# Shaping a nanobody against a Nostoc DUF4440 protein

Target, a DUF4440 domain-containing protein from Nostoc: MEITLIEQLEERLRQAMLKNDVSTLEELIANDLVFTTHTGELIDKQTDLEAHRSPIQKLVLLQAQQQRVQLYGNTAVVTVKMEVAGTLEGKAFAGIYRYTRVWASQPQENWQVVAGHVSEVL

Starting nanobody (VHH): QVQLVESGGGLVQAGGSLRLSCAASGFTAIILSTHWYRQAPGKEREWVAAIYTRGGSTHYADSVKGRFTISRDNAKNTVYLQMNSLKPEDTAVYYCNVRVLLGTGIPASYWGQGTQVTVSA

Folding the sequences together gives this model.
């Protein structure tokens, strides 16, 4: 079922983000990705991947809640609330954020994230 | 260890100029942008100017447009704020803020200690 597929892909993405698994992120993210950060900066795929290569942030919690998947033909829109915690250069941090991601079906039924945005909750 | 050091503040007469510096060291993450903020006594901290690493675009608050110029020296990892035609209302502590990209897409902010700018009538 297509919703179940997108939910599985979202879980792969979440685990890859949590573990900084750049190889899996490379597979899941489209080459023409447009991502908008919490403070409004525009990020391409290579910049996003390089952020995961940096040791500056280490996550201990990235827990999904209230995930919704909406299908539109070859496109899926996902919204999900994330509870995030970890360290930034050894200092504890935590926050609650909401992601909107757009997945698109690529050649050979390969779904990739083509767009995303993150905002702070509360 | 990440450090931001502001310098170049001081006392200047109205109509004068100052150049502030924000020197960044110890950064191992991607810097997205550098901002200047200021805070006058008894007031909220206000945004002044920004320079974005990608593309080098610059942005200014209306109150400083045409008088202040933000620039970056990549070789020195330093951002400058050239302040011309200074007015008494520009008196404030000026803070450098560097925003770095994290893997979550949630930028982290680093703040300097601030440098005092005082503009006398």
């Amino acid at each position: 079922m297509e919703i179940t597929l997108i939910e599985q892909l979202e879980e792969r993405l979440r685990q890859a983000m949590l573990k900084n698994d750049v190889s899996t992120l490379e597979e899941l993210i489209a080459n023409d990705l447009v991502f908008t950060t919490h403070t409004g900066e525009l990020i391409d795929k290579q910049t996003d991947l390089e952020a995961h290569r940096s040791p500056i942030q280490k996550l201990v919690l990235l827990q999904a809640q209230q995930q919704r998947v909406q299908l539109y033909g070859n496109t899926a829109v996902v919204t999900v609330k994330m509870e995030v915690a970890g360290t930034l250069e050894g200092k504890a941090f935590a926050g609650i954020y909401r992601y909107t991601r757009v997945w698109a079906s690529q050649p050979q039924e390969n779904w990739q994230v083509v767009a995303g945005h993150v905002s702070e909750v509360l | 260890q990440v450090q931001l050091v502001e310098s170049g503040g001081g006392l200047v007469q109205a109509g004068g100029s100052l150049r502030l510096s924000c020197a960044a060291s110890g950064f191992t993450a991607i810097i997205l942008s550098t901002h200047w903020y200021r805070q006058a006594p008894g007031k909220e901290r206000e945004w002044v100017a920004a320079i974005y690493t990608r593309g080098g675009s610059t942005h200014y608050a209306d109150s400083v447009k045409g008088r202040f110029t933000i620039s970056r020296d990549n070789a020195k990892n330093t951002v400058y704020l050239q302040m011309n035609s200074l007015k008494p209302e520009d008196t404030a502590v000026y803070y450098c803020n560097v925003r770095v990209l994290l893997g979550t897409g949630i930028p982290a902010s680093y703040w300097g200690q601030g440098t005092q700018v005082t503009v006398s009538a």

The site combines a target helix carrying T47, D48 and A51, a strand and loop running through T37, H38 and E41, and nonpolar side chains such as L88, Y97 and V118. The binder's third variable loop, CDR3, makes most of the starting contacts, with help from CDR1 and CDR2.

All structures and binding effects here are computed predictions, not measurements. Numbering runs sequentially along each chain rather than by an antibody scheme. Each round changes the baseline, the best binder design so far.

## CDR3 and the loops beside it

### Round 1

Problem: What does A29Q, in CDR1, do to the starting design?

Solution: The predicted effect is negative, and the baseline stays. Binder A29 rests against target I56, a nonpolar contact that may suit a long polar glutamine poorly. The variant cannot be placed reliably, so its contacts are unknown.

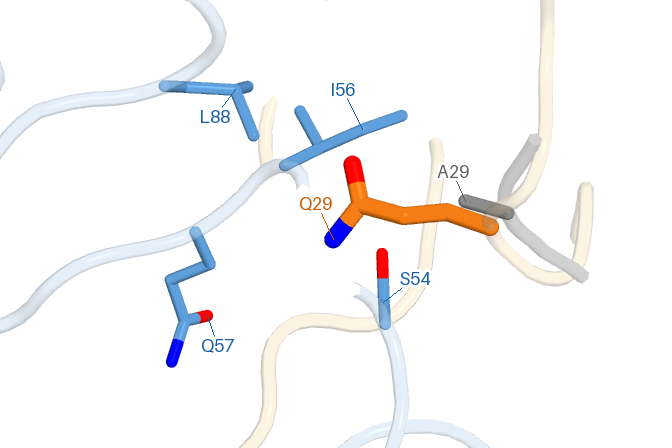
A29Q near target I56 and Q57, with the old side chain gray, the new one orange and target residues blue. Throughout, dashed lines are the polar contacts of just the one model drawn; the text counts only contacts that most of the models share.

### Round 2

Problem: How does L101H/G103T/A108T/Y110F, all within CDR3, fare?

Solution: The set has a negative predicted effect and is dropped. In the baseline, L101 lies against target I43, T47 and A51, and the G103 backbone hydrogen-bonds to target H52 and Q57. A108 grazes target L88, while Y110 meets target I56 and E89. With no dependable model of the variant, no single change can be blamed.

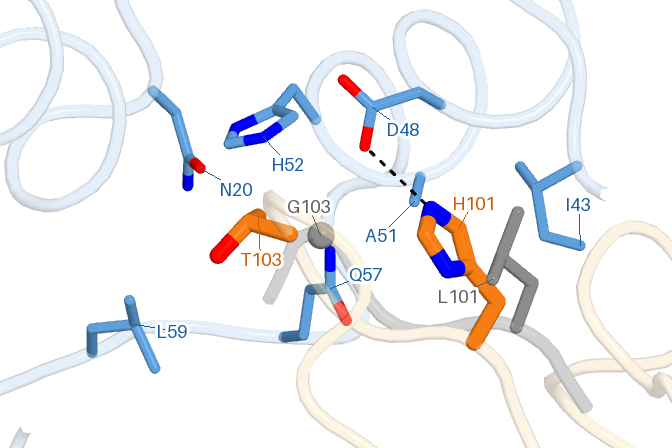
L101H/G103T among target I43, A51, H52 and Q57.

### Round 3

Problem: What follows from Y52L/V100P/T104V/I106S, spanning CDR2 and CDR3?

Solution: The predicted effect is strongly negative, leaving the baseline unchanged. Binder Y52 normally touches target E41, V100 brushes target I56, and T104 contacts target L59 and Y99. I106 sits against target H38, Y97 and V118. Serine may forfeit that packing and proline may distort the loop, but the new arrangement is uncertain.

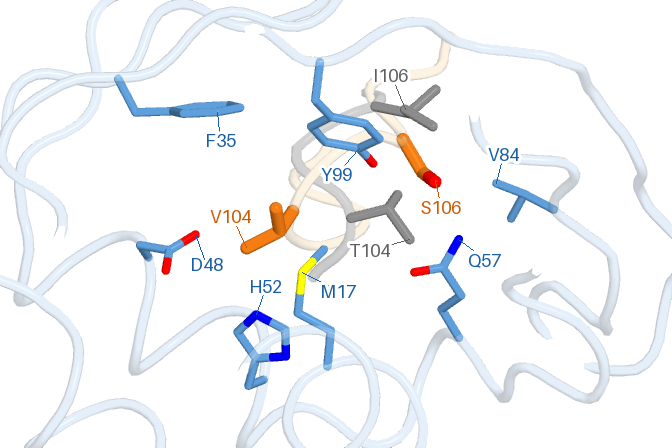
T104V/I106S laid onto the earlier design's pose, with target M17, V84 and Y99.

### Round 4

Problem: G105A adds one methyl group to CDR3. What happens?

Solution: The predicted effect is large and negative, so glycine stays. G105 only skims target F35, T37, H38 and V118, yet the alanine variant finds no convincing placement. This position probably lacks room for a side chain, or needs a backbone shape that glycine adopts most easily.

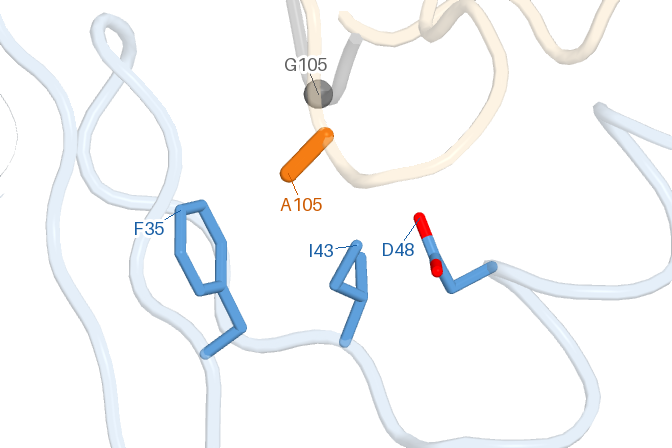
G105A beside target F35, I43 and D48.

## Binder position 101 and its surroundings

### Round 5

Problem: What does L101Y, in CDR3, do?

Solution: Its predicted effect is positive, and it becomes the baseline. Tyrosine keeps leucine's contacts with target I43, T47 and A51, reaches target T37 and D48, and hydrogen-bonds to D48. A ring tipped with a hydroxyl seems to suit this patch, where nonpolar surface adjoins a carboxylate. Elsewhere, binder I30, L32 and L102 gain packing, V2 and T104 lose some, and G103 gives up its bond to target H52.

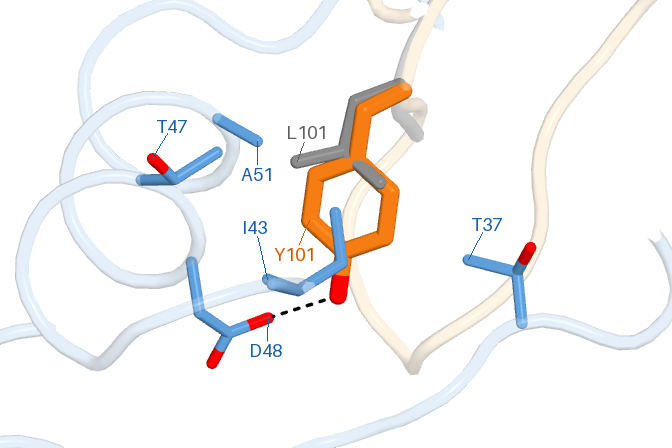
L101Y with target T37, I43, T47, D48 and A51.

### Round 6

Problem: How does R54S/Y101L, in CDR2 and CDR3, compare with this baseline?

Solution: The pair is discarded for a strongly negative predicted effect. It removes the hydroxyl that bonds to target D48 and the arginine lying against target D44. No trustworthy pose emerges. Since the starting design accommodates L101, R54S probably adds to the damage.

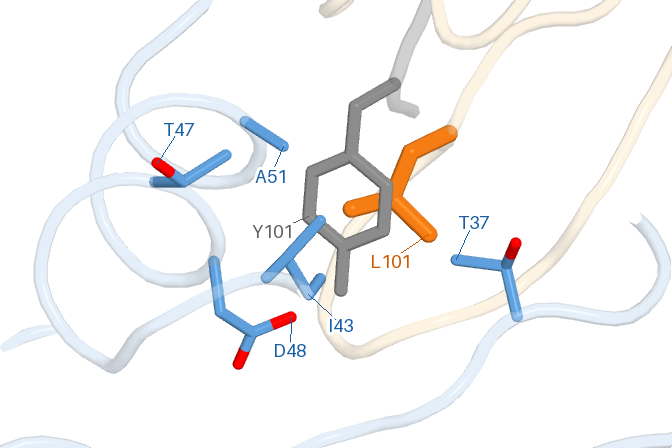
Y101L facing target I43, T47 and D48.

### Round 7

Problem: What comes of L32S/R99L/G103D/I106V, in CDR1 and CDR3?

Solution: The predicted effect is sharply negative, and the baseline holds. There, L32 touches target E41 and I43, R99 meets target T39, and I106 leans on target Y97 and Y99. All three side chains shrink. G103 lies close to target D48, which could repel an aspartate, though the variant's geometry is too uncertain to confirm this.

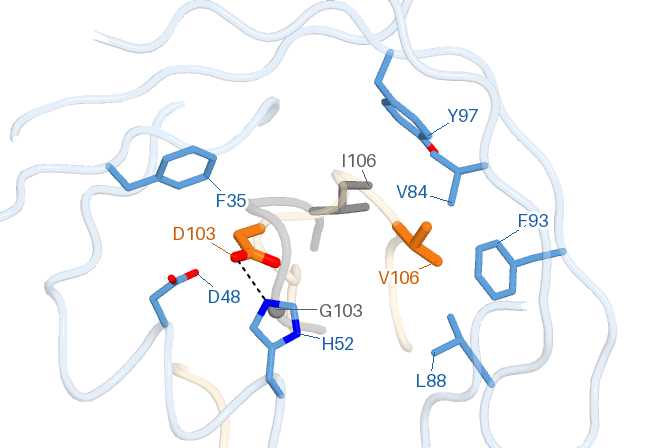
G103D/I106V with target D48, H52, V84 and Y97.

### Round 8

Problem: What is the effect of S33H/Y101F, again in CDR1 and CDR3?

Solution: It is predicted to be strongly negative, and neither change is kept. Binder S33 hydrogen-bonds to target E41, as Y101 does to target D48. Phenylalanine lacks the hydroxyl, and histidine may be too bulky to replace serine. Without a settled pose, the two explanations cannot be separated.

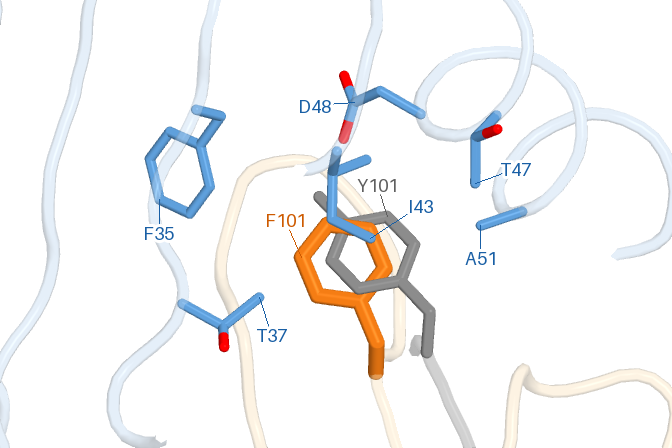
Y101F near target T37, I43 and D48.

### Round 9

Problem: How does CDR3 respond to Y101L/G105H?

Solution: A large negative predicted effect leaves the baseline in place. Leucine cannot reproduce tyrosine's bond to target D48, and histidine puts a ring where G105 skirts target F35, T37, D48 and V118. The variant has no clear placement, but crowding would agree with round 4.

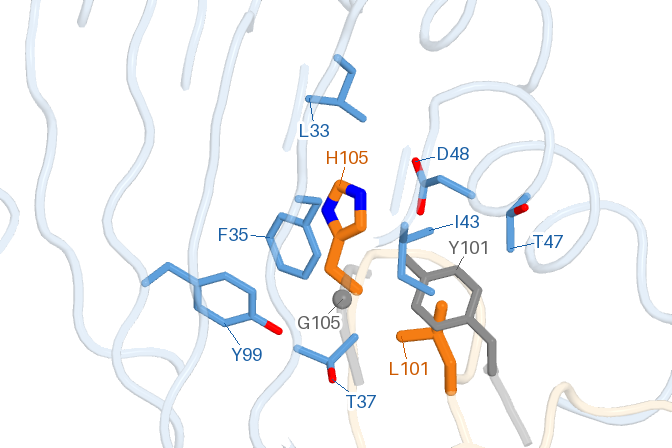
Y101L/G105H among target F35, T37 and D48.

## The far side of CDR3 and neighboring contacts

### Round 10

Problem: What does I106L/A108Y, later in CDR3, bring?

Solution: The predicted effect is positive, and both changes enter the baseline. L106 keeps isoleucine's contact with target Y97 and trades target Y99 for V118. Y108 packs against target L88, which alanine hardly reaches. Binder I30 loses target A51, and Y101 loses target T37. Fuller coverage of nonpolar surface plausibly explains the gain, though neither change is tested alone.

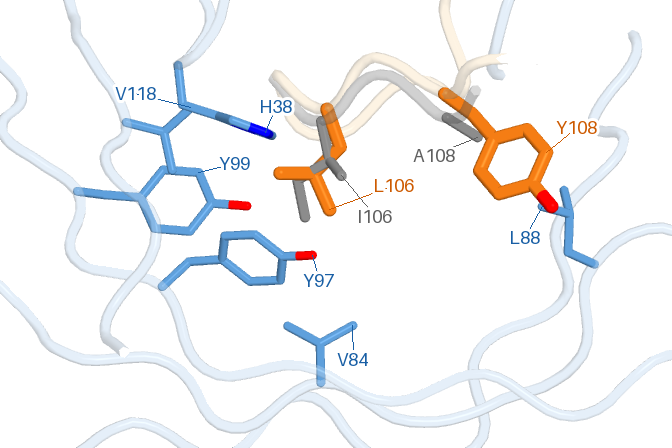
I106L/A108Y with target L88, Y97, Y99 and V118.

### Round 11

Problem: Where does the CDR3 set Y101K/L102Y/G105V/L106I lead?

Solution: Its predicted effect is heavily negative, so it is set aside. Lysine replaces the ring beside target I43 and D48, tyrosine enlarges the residue against target I56, Q57 and L88, and isoleucine returns beside target Y97. No reliable complex results. Round 4 makes the loss of G105 a likely contributor.

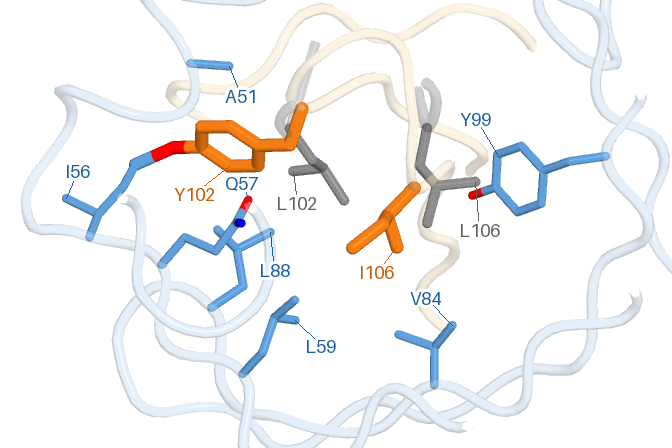
L102Y/L106I near target I56, Q57, L88 and Y99.

### Round 12

Problem: How does L32N/R99E/G103S/Y108L, in CDR1 and CDR3, turn out?

Solution: The baseline stays, as the predicted effect is strongly negative. Binder R99 forms a salt bridge with target E41, so glutamate could turn attraction into repulsion. The set also alters L32 against target E41 and I43, G103 near target H52, and Y108 against target L88. The new contacts remain unresolved.

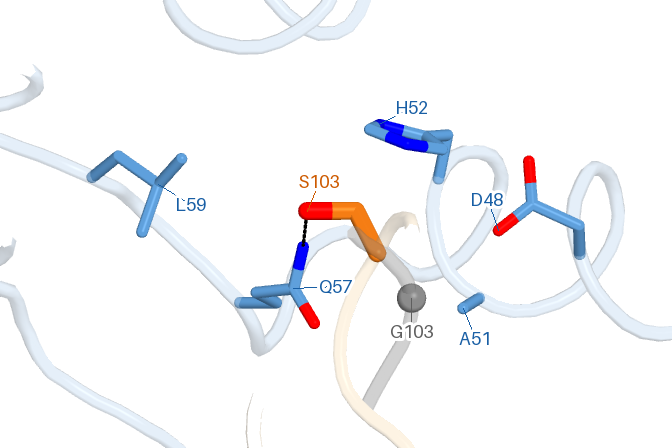
G103S beside target A51, H52 and Q57.

### Round 13

Problem: What happens with Y101L/L102F/P107N/Y110E along CDR3?

Solution: The predicted effect is negative, and nothing carries forward. F102 reaches target L59, G86 and F93. N107 hydrogen-bonds to target T37, T39 and E41, where proline offers only packing. E110 replaces tyrosine's bond to target E89 with a salt bridge to target K91. However, L101 loses target I43 and D48, and CDR1 loses packing on target I56 and T47. These losses may outweigh the new contacts.

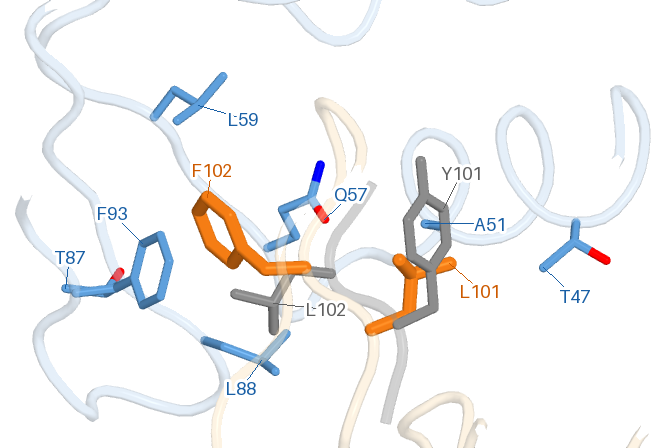
Y101L/L102F with target T47, A51, L59 and F93.

### Round 14

Problem: What does L32I/R99W/Y101I/T104S do across CDR1 and CDR3?

Solution: It has a strongly negative predicted effect and is dropped. Tryptophan cannot form the salt bridge to target E41, nor can I101 supply a hydroxyl to target D48. Serine trims a side chain resting on target M17, while I32 reshapes the one beside target I43. The pose is doubtful, and any of these could matter.

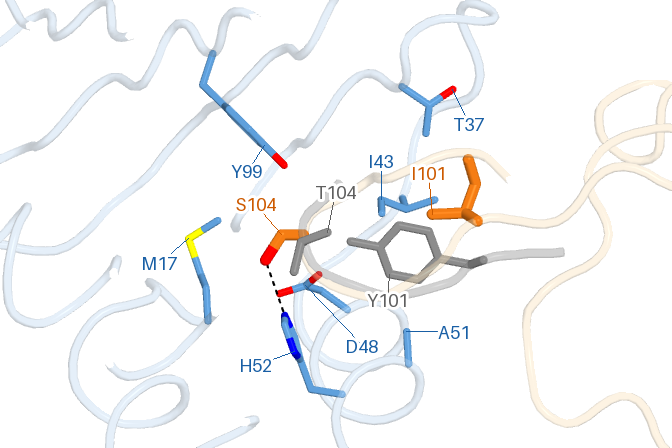
Y101I/T104S among target M17, I43, D48 and Y99.

### Round 15

Problem: Y101F/G105S removes one CDR3 hydroxyl and adds another. What results?

Solution: The predicted effect is negative by a wide margin, and the baseline stands. Phenylalanine cannot make tyrosine's bond to target D48, and serine adds bulk near target F35 and T37. The variant cannot be positioned with confidence. Because even alanine fares badly at binder position 105, this says little about F101 alone.

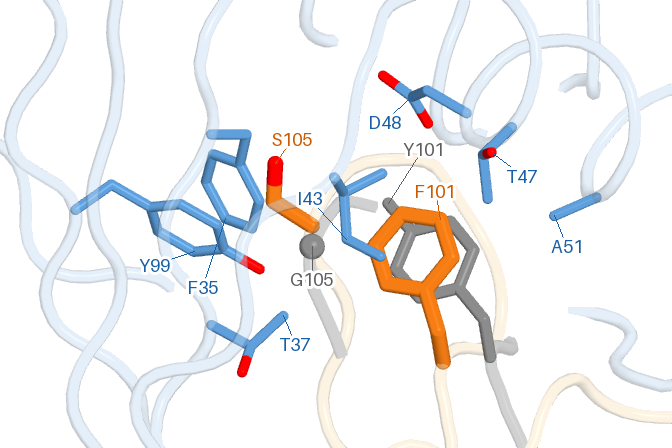
Y101F/G105S near target F35, T37 and D48.

## Along the target's H38 loop and beyond

### Round 16

Problem: How does A29L/T53S/R54L/P107A, involving all three CDRs, fare?

Solution: The predicted effect is positive, making this the baseline. Unlike proline, A107 has a backbone NH, which may explain its new backbone hydrogen bond to target H38, and it still touches target T39. L54 packs against target L42, giving up arginine's salt bridge to target D44 and bond to target T47. L29 only grazes target I56, and position 53 has no consistent contact before or after. Y101 regains target T37, while L102 loses target L88. The credit belongs to the set as a whole.

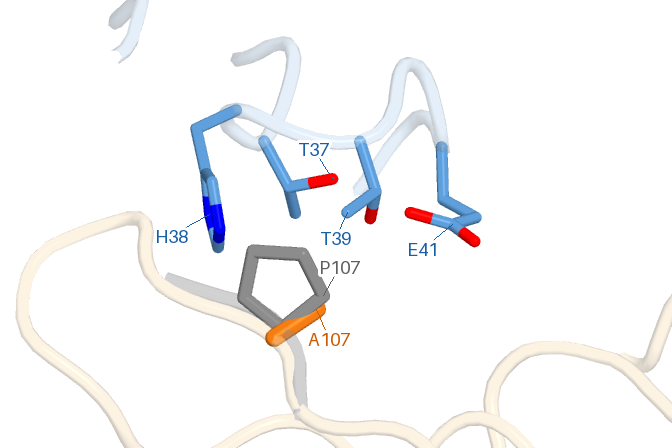
P107A beside target T37, H38, T39 and E41.

### Round 17

Problem: What does Y101L/G103S/L106I/A107V do within CDR3?

Solution: The predicted effect is negative, so the baseline is retained. S103 keeps the backbone bond to target Q57 and packs against target A51 and H52. V107 preserves the bond to target H38. I106 holds target Y97 but exchanges target H38 and V118 for V84. L101 gains a backbone bond to target Q57 yet loses target T37 and D48, a plausible part of the cost.

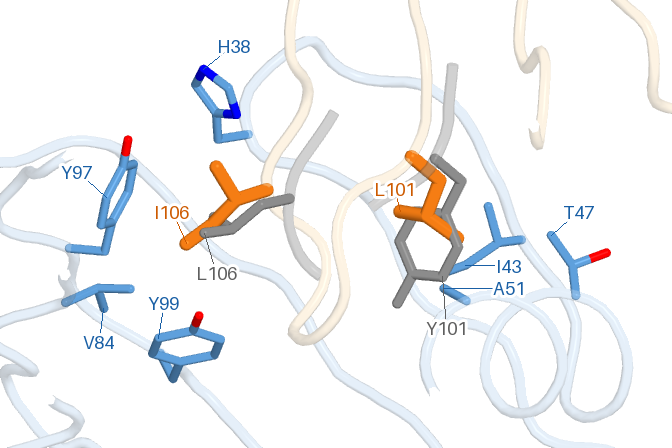
Y101L/L106I with target I43, A51, V84 and Y97.

## The whole interface

The best design comes from round 16 and carries A29L/T53S/R54L/L101Y/I106L/P107A/A108Y. Relative to the start, the predicted effect is strongly positive, with moderate confidence in the modelled interface.

Final sequence: QVQLVESGGGLVQAGGSLRLSCAASGFTLIILSTHWYRQAPGKEREWVAAIYSLGGSTHYADSVKGRFTISRDNAKNTVYLQMNSLKPEDTAVYYCNVRVYLGTGLAYSYWGQGTQVTVSA

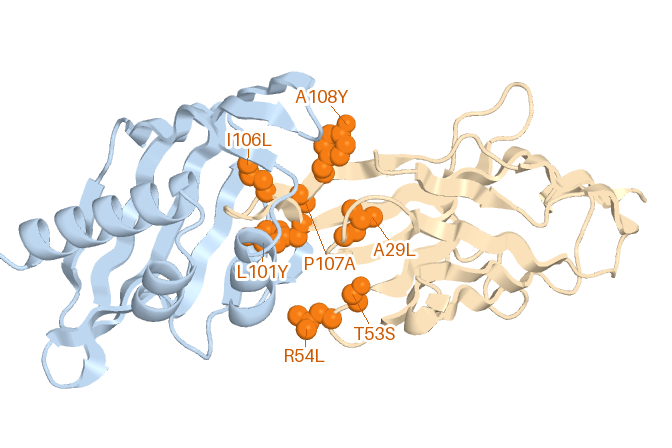
The final complex, with the target pale blue, the binder pale orange and side chains that differ from the start as orange spheres.

The predictions favor an interface carried by CDR3. The clearest evidence supports tyrosine at 101, packing on the target helix and bonding to its D48, and glycine at 105. Leucine at 106 against target Y97 and V118, tyrosine at 108 against target L88, alanine at 107 beside target H38, and leucine at 54 against target L42 are favored only as parts of combinations. Binder R99 supplies a positive charge for target E41, while the backbone from 102 to 104 bonds to target Q57 and Y99.

The predictions argue against adding a side chain at 105 or replacing Y101. More tentatively, they disfavor acidic residues at binder positions 99 and 103, near target carboxylates, and a small polar residue at 106. New contacts elsewhere do not rescue any tested design that gives up the tyrosine's hold on target D48.